Designing a minibinder against the CRM domain of maize CFM3

A phenylalanine sits in a loop, among arginines, glycines and an aspartate, on the CRM domain of the chloroplastic/mitochondrial factor CFM3 from Zea mays. This domain is the target of a 94-residue helical minibinder. All structures and verdicts on binding here come from computation, not experiment.

Target sequence: ETITDEERFMFRKLGLRMKAFLLLGRRGVFDGTIENMHLHWKYRELVKILVKAKSFADVKRIALSLEAESGGILVSVDKVSKGYAIVVFRGKNYRRPSSLR

Starting binder: NEIAEELIKKASDPGFKARLQKILEEIEASGKETKKQKKLWKKLLKTAKEIKELIEELENADEEEFEKLAEKNAKKYEKLEDLGEELEEEAAKQ

Predicted complex (target, then binder):
Amino acid sequence: ETITDEERFMFRKLGLRMKAFLLLGRRGVFDGTIENMHLHWKYRELVKILVKAKSFADVKRIALSLEAESGGILVSVDKVSKGYAIVVFRGKNYRRPSSLR
Amino acid sequence: NEIAEELIKKASDPGFKARLQKILEEIEASGKETKKQKKLWKKLLKTAKEIKELIEELENADEEEFEKLAEKNAKKYEKLEDLGEELEEEAAKQ
């Protein structure tokens, strides 16, 4: 499943206004990060994750891993004051995975 | 180091396991774990347990409660990362 450029632009704007759900370091995610994303997606279509890192390459690698493991759609990776913000959309036909219930 | 081994065993994320294992190996290669390092391992384990408890609360929360708990969860993850960085720095001094 994919989103259009217009949808991506809108989701990016909405996502960047949200309170961040998680803060991650440059070396990866903590246990339960994917589970937390799905918990957040119960009530919101978007999740915002702050990554405390100095390298965009590290943040991009983390963002792609989050997309692949969560089954969401990576919306954006943006530089913010404390690092980078990653916004991930749950998908248009989202169903919470049964293994996470 | 019993505390570190417990945390590594219970961690399910391969990247996090690898990070903790590397820190443990550096400490073991330098000889004896310092008192400060032992305290940091205890704080890491405590914070990780608190996060698991918050995840359970988030599972059962309604939408209003979810917003408040999610903010706490984000702060706990920030603390966990800060502790990990501090432990890595302490291990590297040896």
């Amino acid at each position: 499943e994919t989103i259009t450029d217009e949808e991506r632009f809108m989701f990016r704007k909405l996502g960047l206004r949200m309170k961040a759900f998680l803060l991650l370091g440059r070396r990866g995610v903590f246990d339960g990060t994917i589970e937390n994303m799905h918990l957040h997606w119960k009530y919101r279509e978007l999740v915002k994750i702050l990554v405390k890192a100095k390298s965009f390459a590290d943040v991009k690698r983390i963002a792609l891993s989050l997309e692949a493991e969560s089954g969401g759609i990576l919306v954006s990776v943006d530089k913010v004051s404390k690092g980078y913000a990653i916004v991930v959309f749950r998908g248009k036909n989202y169903r919470r995975p049964s293994s996470l219930r | 180091n019993e505390i570190a081994e417990e945390l590594i065993k219970k961690a399910s994320d391969p990247g996090f396991k690898a990070r903790l294992q590397k820190i443990l190996e550096e400490i073991e290669a330098s000889g004896k774990e310092t008192k400060k390092q032992k305290k940091l391992w205890k704080k890491l384990l405590k914070t990780a347990k608190e996060i698991k408890e918050l995840i359970e609360e988030l599972e059962n929360a309604d939408e209003e409660e979810f917003e408040k708990l999610a903010e706490k969860n984000a702060k706990k993850y920030e603390k966990l990362e800060d502790l990990g960085e501090e432990l890595e720095e302490e291990a590297a001094k040896q």

The starting design has no reliably modelled position on the target. Each variant is built on, and compared with, the best design so far.

D62→S + A74→F + G84→A scores far above the start and is kept. F74, in the binder's fourth helix, lies against target A20, F21, L22, L23 and L50. Binder S62, in a loop, only grazes target Y43, and A84 has no lasting partner. A large ring covering a nonpolar patch is the likeliest explanation, although the three mutations are not separated.

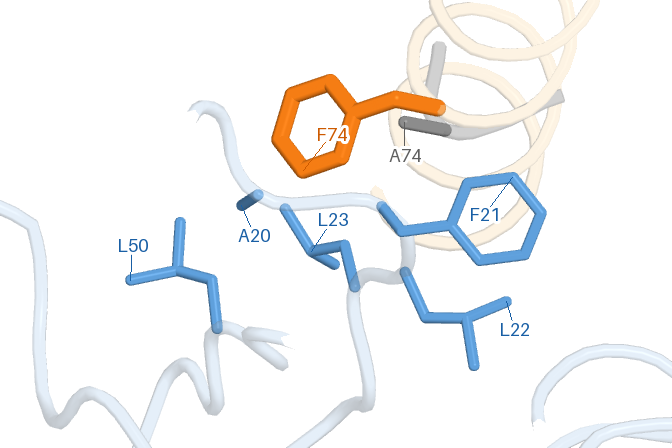
A74→F with target A20, F21, L22, L23 and L50, the old side chain gray, the new one orange and the target blue. Dashes in these pictures mark polar contacts in a single prediction; the text goes by what most predictions agree on, which may be fewer bonds.

N1→S + I55→L + E85→D is predicted to be slightly advantageous and is carried forward. In helix 3, position 55 keeps target L39 and trades E35 and N36 for D31. D85 preserves a salt bridge to target K52, and S1 stays out of the interface. Binder L7, K10 and A11 gather on the target's loop phenylalanine, F30, which may account for the gain.

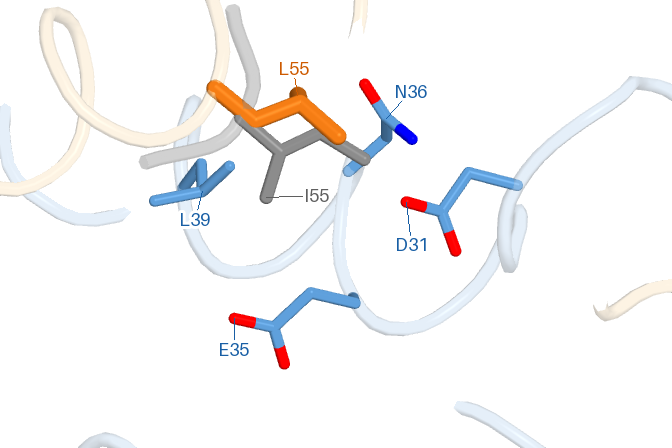
I55→L with target D31, E35, N36 and L39.

E59→M + S62→H + Y77→L is predicted to be tolerated, scoring about level, and is not adopted. M59 in helix 3 gives up a salt bridge to target R96 but touches R101. L77 in helix 4 keeps target L22 while losing V29 and a hydrogen bond to N36. The binder shifts, perhaps offsetting these losses.

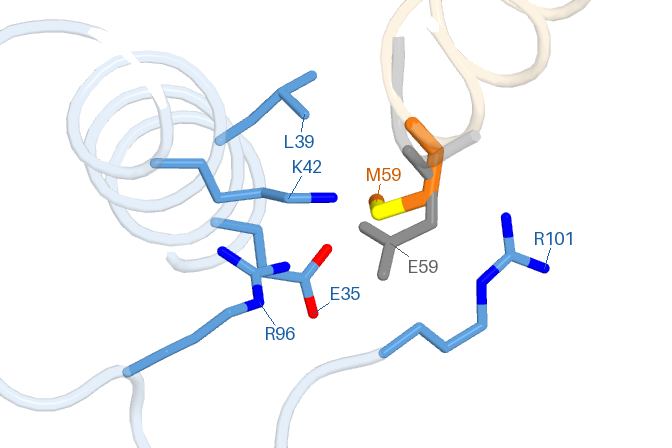
E59→M with target L39, K42, R96 and R101.

S12→F + A61→S + F66→E scores below the best design so far. The small loop residue S12 hydrogen bonds with target F30, D31 and G32, whereas bulky F12 bonds only to D31. In helix 4, F66 rests on target H40, Y43 and R44, and glutamate replaces that packing with a hydrogen bond to H40. Either loss could matter; position 61 keeps its backbone bond to target Y43.

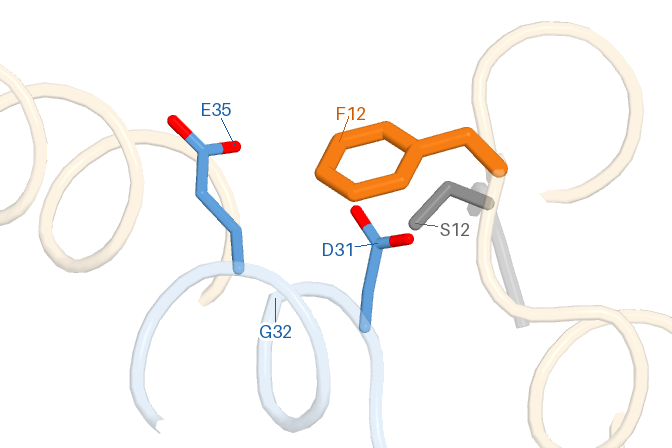
S12→F with target D31, G32 and E35, the old binder overlaid on the new pose.

A48→Y + F74→I is predicted to be damaging. I74 reaches the same target patch as the ring but lacks its backbone hydrogen bond with F21. In helix 3, position 48 moves from target F30 to D31, and binder L7, K10 and A11 also leave F30. The tyrosine may crowd that loop, so the fault could lie at either position.

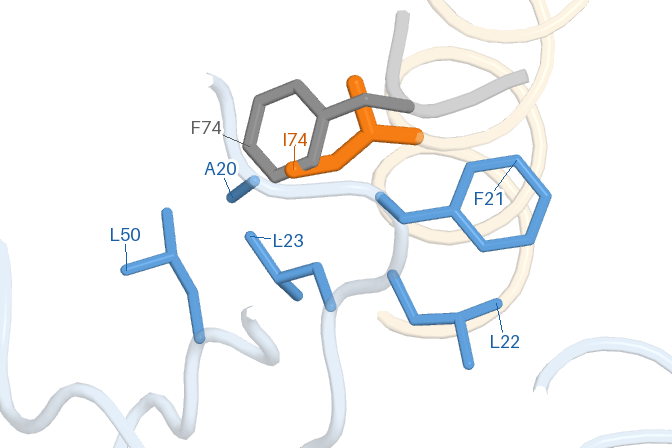
F74→I with target A20, F21, L22, L23 and L50.

L55→I + F74→A + D85→E scores below the best design so far. All three restore starting residues. Of the target's nonpolar patch, alanine reaches only F21. I55 loses target D31, and E85 pairs with target R26 instead of K52. Since the earlier changes at 55 and 85 came with only a slight gain, the missing ring is probably the main cost.

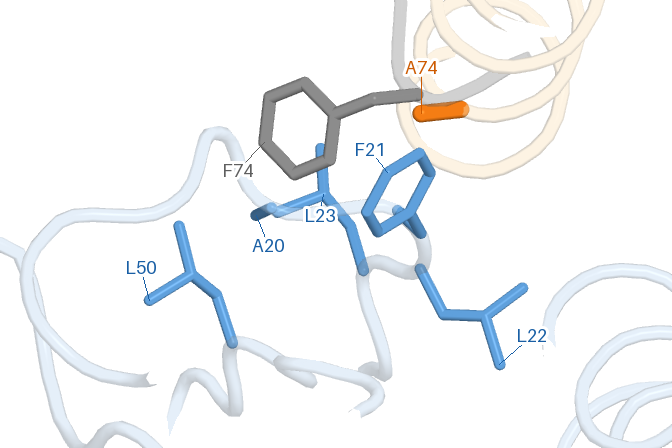
F74→A with target A20, F21, L22, L23 and L50.

With L7→W + A11→M + K52→D, the score is essentially unchanged, and the best design so far stands. All three original residues touch target F30, and binder K52 also pairs with target D31. None of their replacements holds a contact. The binder repositions, and new hydrogen bonds from its S12 and D13 to target R101 and G32 may compensate.

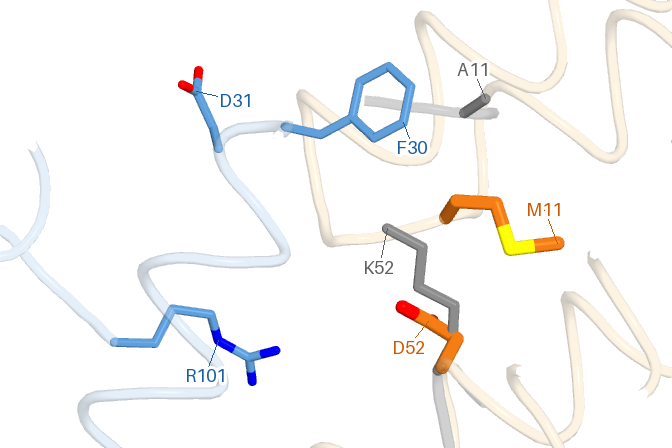
K52→D + A11→M with target F30, D31 and R101.

L55→I + F66→K + E78→V is predicted to be severely damaging, and the binder can no longer be placed with confidence. Lysine removes the ring at 66 and would bring positive charge near target R44. Valine cannot replace the salt bridge from E78, in helix 4, to target K82. These seem likelier causes than I55, which earlier complexes accommodate.

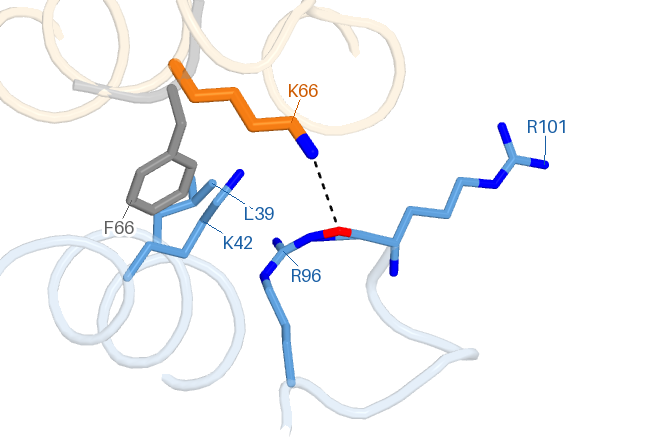
F66→K with target L39, K42, R96 and R101, the old binder overlaid on the new pose.

F66→G + F74→V + Y77→M scores far below the best design so far and yields no dependable complex. Helix 4 loses three rings that cover target residues including Y43, F21 and L22. The smaller replacements probably leave that surface poorly filled, and glycine may also loosen the helix.

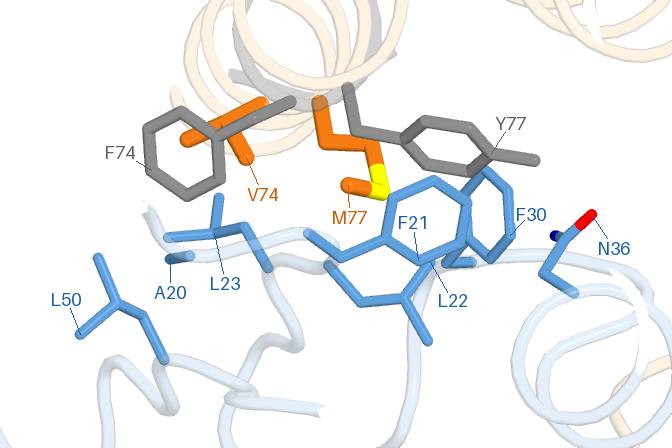
F74→V + Y77→M with target F21, L22, L23, F30, N36 and L50.

D13→L + E59→D is predicted to be damaging. The shorter D59 retains target L39, K42 and the R96 salt bridge, so its contacts do not explain the drop. In the binder's loop, D13 only brushes the target, while L13 settles against V29, S65 and E69. Binder K10, A11 and S12 lose contacts with target F30, a possible cause.

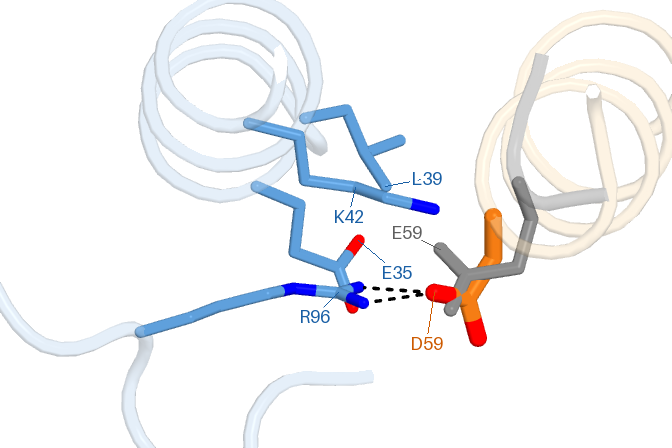
E59→D with target E35, L39, K42 and R96.

T47→V + Y77→Q scores above the best design so far and takes its place. Where tyrosine hydrogen bonds to target N36, glutamine bonds to the backbone of F21 and L23, while touching L22 and F30. An amide can both donate and accept hydrogen bonds, which suits exposed backbone along a strand. V47 has no lasting target contact, so Q77 is the likelier contributor, though an effect within helix 3 remains possible.

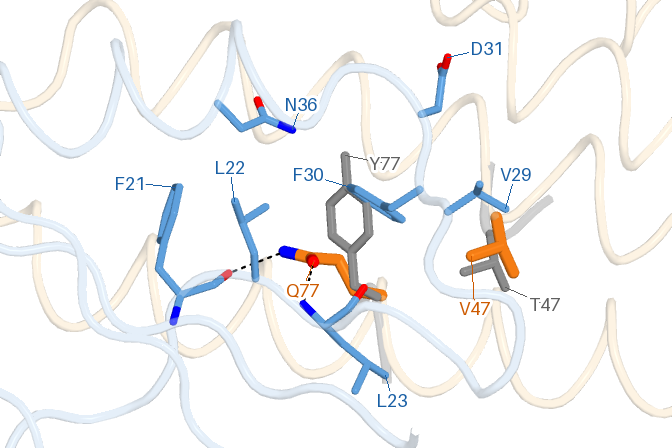
Y77→Q + T47→V with target F21, L22, L23, F30 and N36.

F66→M + F74→Y + Q77→V is predicted to be strongly damaging, leaving no trustworthy placement. Valine cannot make glutamine's side-chain hydrogen bonds, methionine lacks the flat face of F66, and tyrosine brings a hydroxyl to the nonpolar patch. Any of these could contribute.

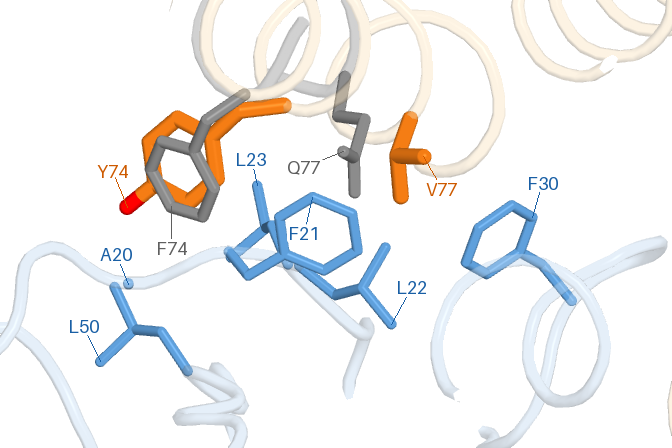
F74→Y + Q77→V with target A20, F21, L22, L23, F30 and L50.

E59→Q + E71→Q probably scores below the best design so far and is set aside. Both amides stay in contact with the target, but the salt bridges from 59 to target R96 and from 71, in helix 4, to target K19 disappear. Charge may help here, although an earlier variant loses the R96 bridge at no net cost.

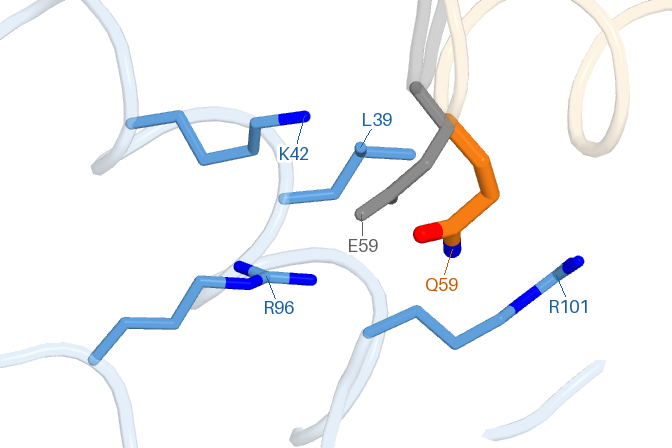
E59→Q with target L39, K42, R96 and R101.

R19→F + L45→K is predicted to be advantageous and is kept. In helix 2, position 19 moves from target V29 to R27. A ring can lie along an arginine side chain, and the swap removes a positive charge near a basic loop. Binder D13 also gains a hydrogen bond to the backbone of target V29. Position 45 has no steady partner before or after, but its share is not isolated.

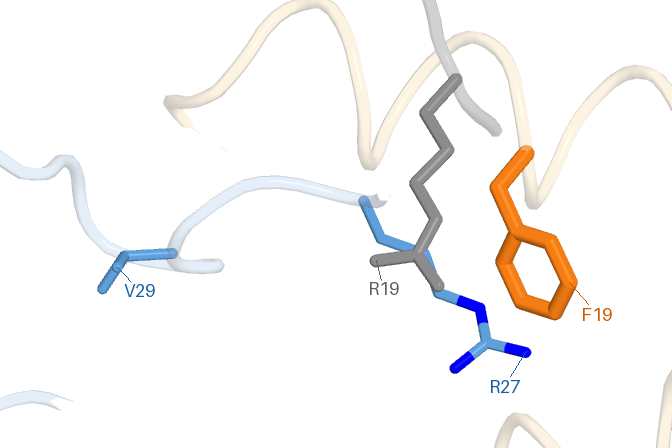
R19→F with target R27 and V29.

F74→A + Q77→Y scores far below this new design, with no convincing complex. It removes both the ring on the nonpolar patch and the neighbouring hydrogen bonds to the target backbone, plausibly releasing helix 4. An earlier variant with A74 and Y77 does dock in the model, so the severity seems to depend on the rest of the binder.

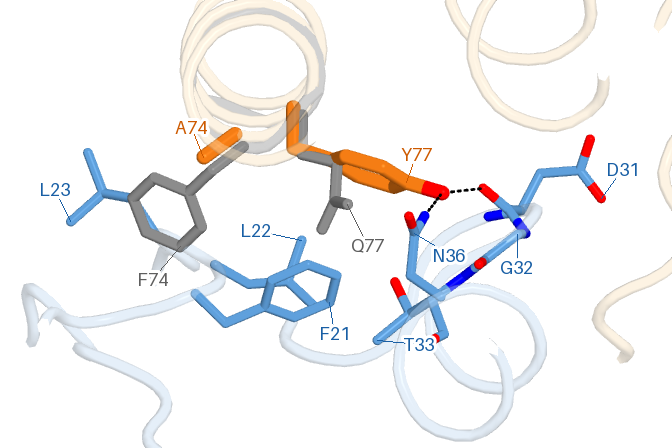
Q77→Y + F74→A with target F21, L22, L23 and N36, the old binder overlaid on the new pose.

F16→L + A70→S is predicted to be heavily damaging. F16, in helix 2, lies against target R27 and F30 and shares a backbone hydrogen bond with R27. Leucine holds none of this, and binder L7, K10 and A11 also come off F30. S70 still touches target F21 as alanine does, which points to position 16 without proving it.

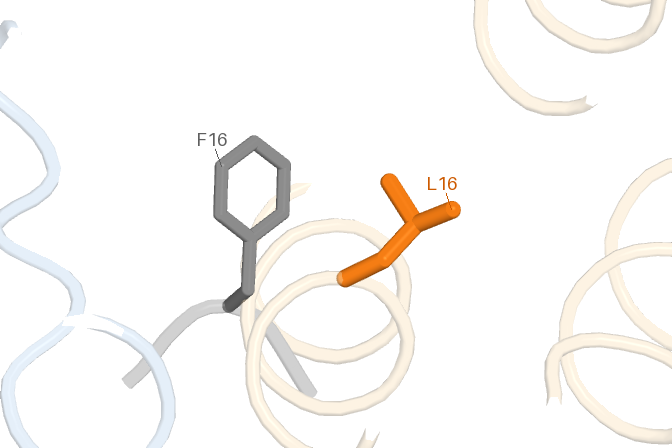
F16→L, the old binder overlaid on the new pose, with no target residue near enough to draw.

The best design overall is the one produced by R19→F + L45→K, and it scores far above the start with a confidently predicted interface. It carries N1→S + R19→F + L45→K + T47→V + I55→L + D62→S + A74→F + Y77→Q + G84→A + E85→D.

Final binder: SEIAEELIKKASDPGFKAFLQKILEEIEASGKETKKQKKLWKKLKKVAKEIKELLEELENASEEEFEKLAEKNFKKQEKLEDLADELEEEAAKQ

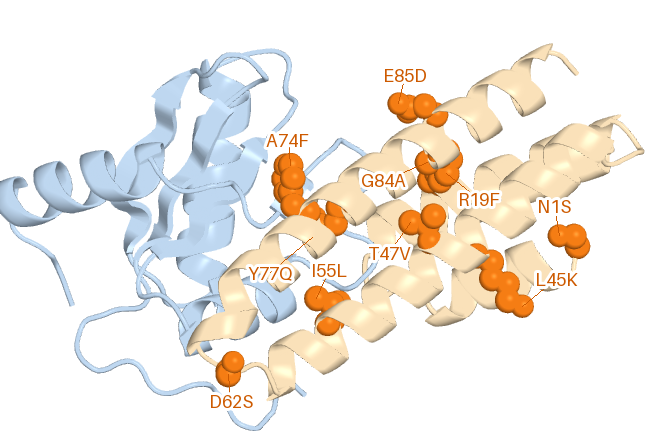
The final complex, target pale blue and binder pale orange, with side chains that differ from the start as orange spheres.

The predictions favor a binder whose fourth helix presents phenylalanine at 74 to the target's nonpolar patch around F21 and L23, glutamine at 77 to the adjacent backbone, and phenylalanine at 66 to target H40, Y43 and R44. At the target loop from R27 to D31, they favor rings at binder 16 and 19, with small polar residues at 12 and 13. Acidic side chains at binder 59, 63, 67, 71, 85 and 88 meet the target's lysine and arginines, though the evidence that they are needed is weaker.

The changes to avoid, all inferred from combined mutations, are replacing the phenylalanines at 16, 66 or 74, even with other hydrophobic residues, putting charge at 66, giving up the amide at 77, and adding bulk at 12, 13 or 48 beside target F30.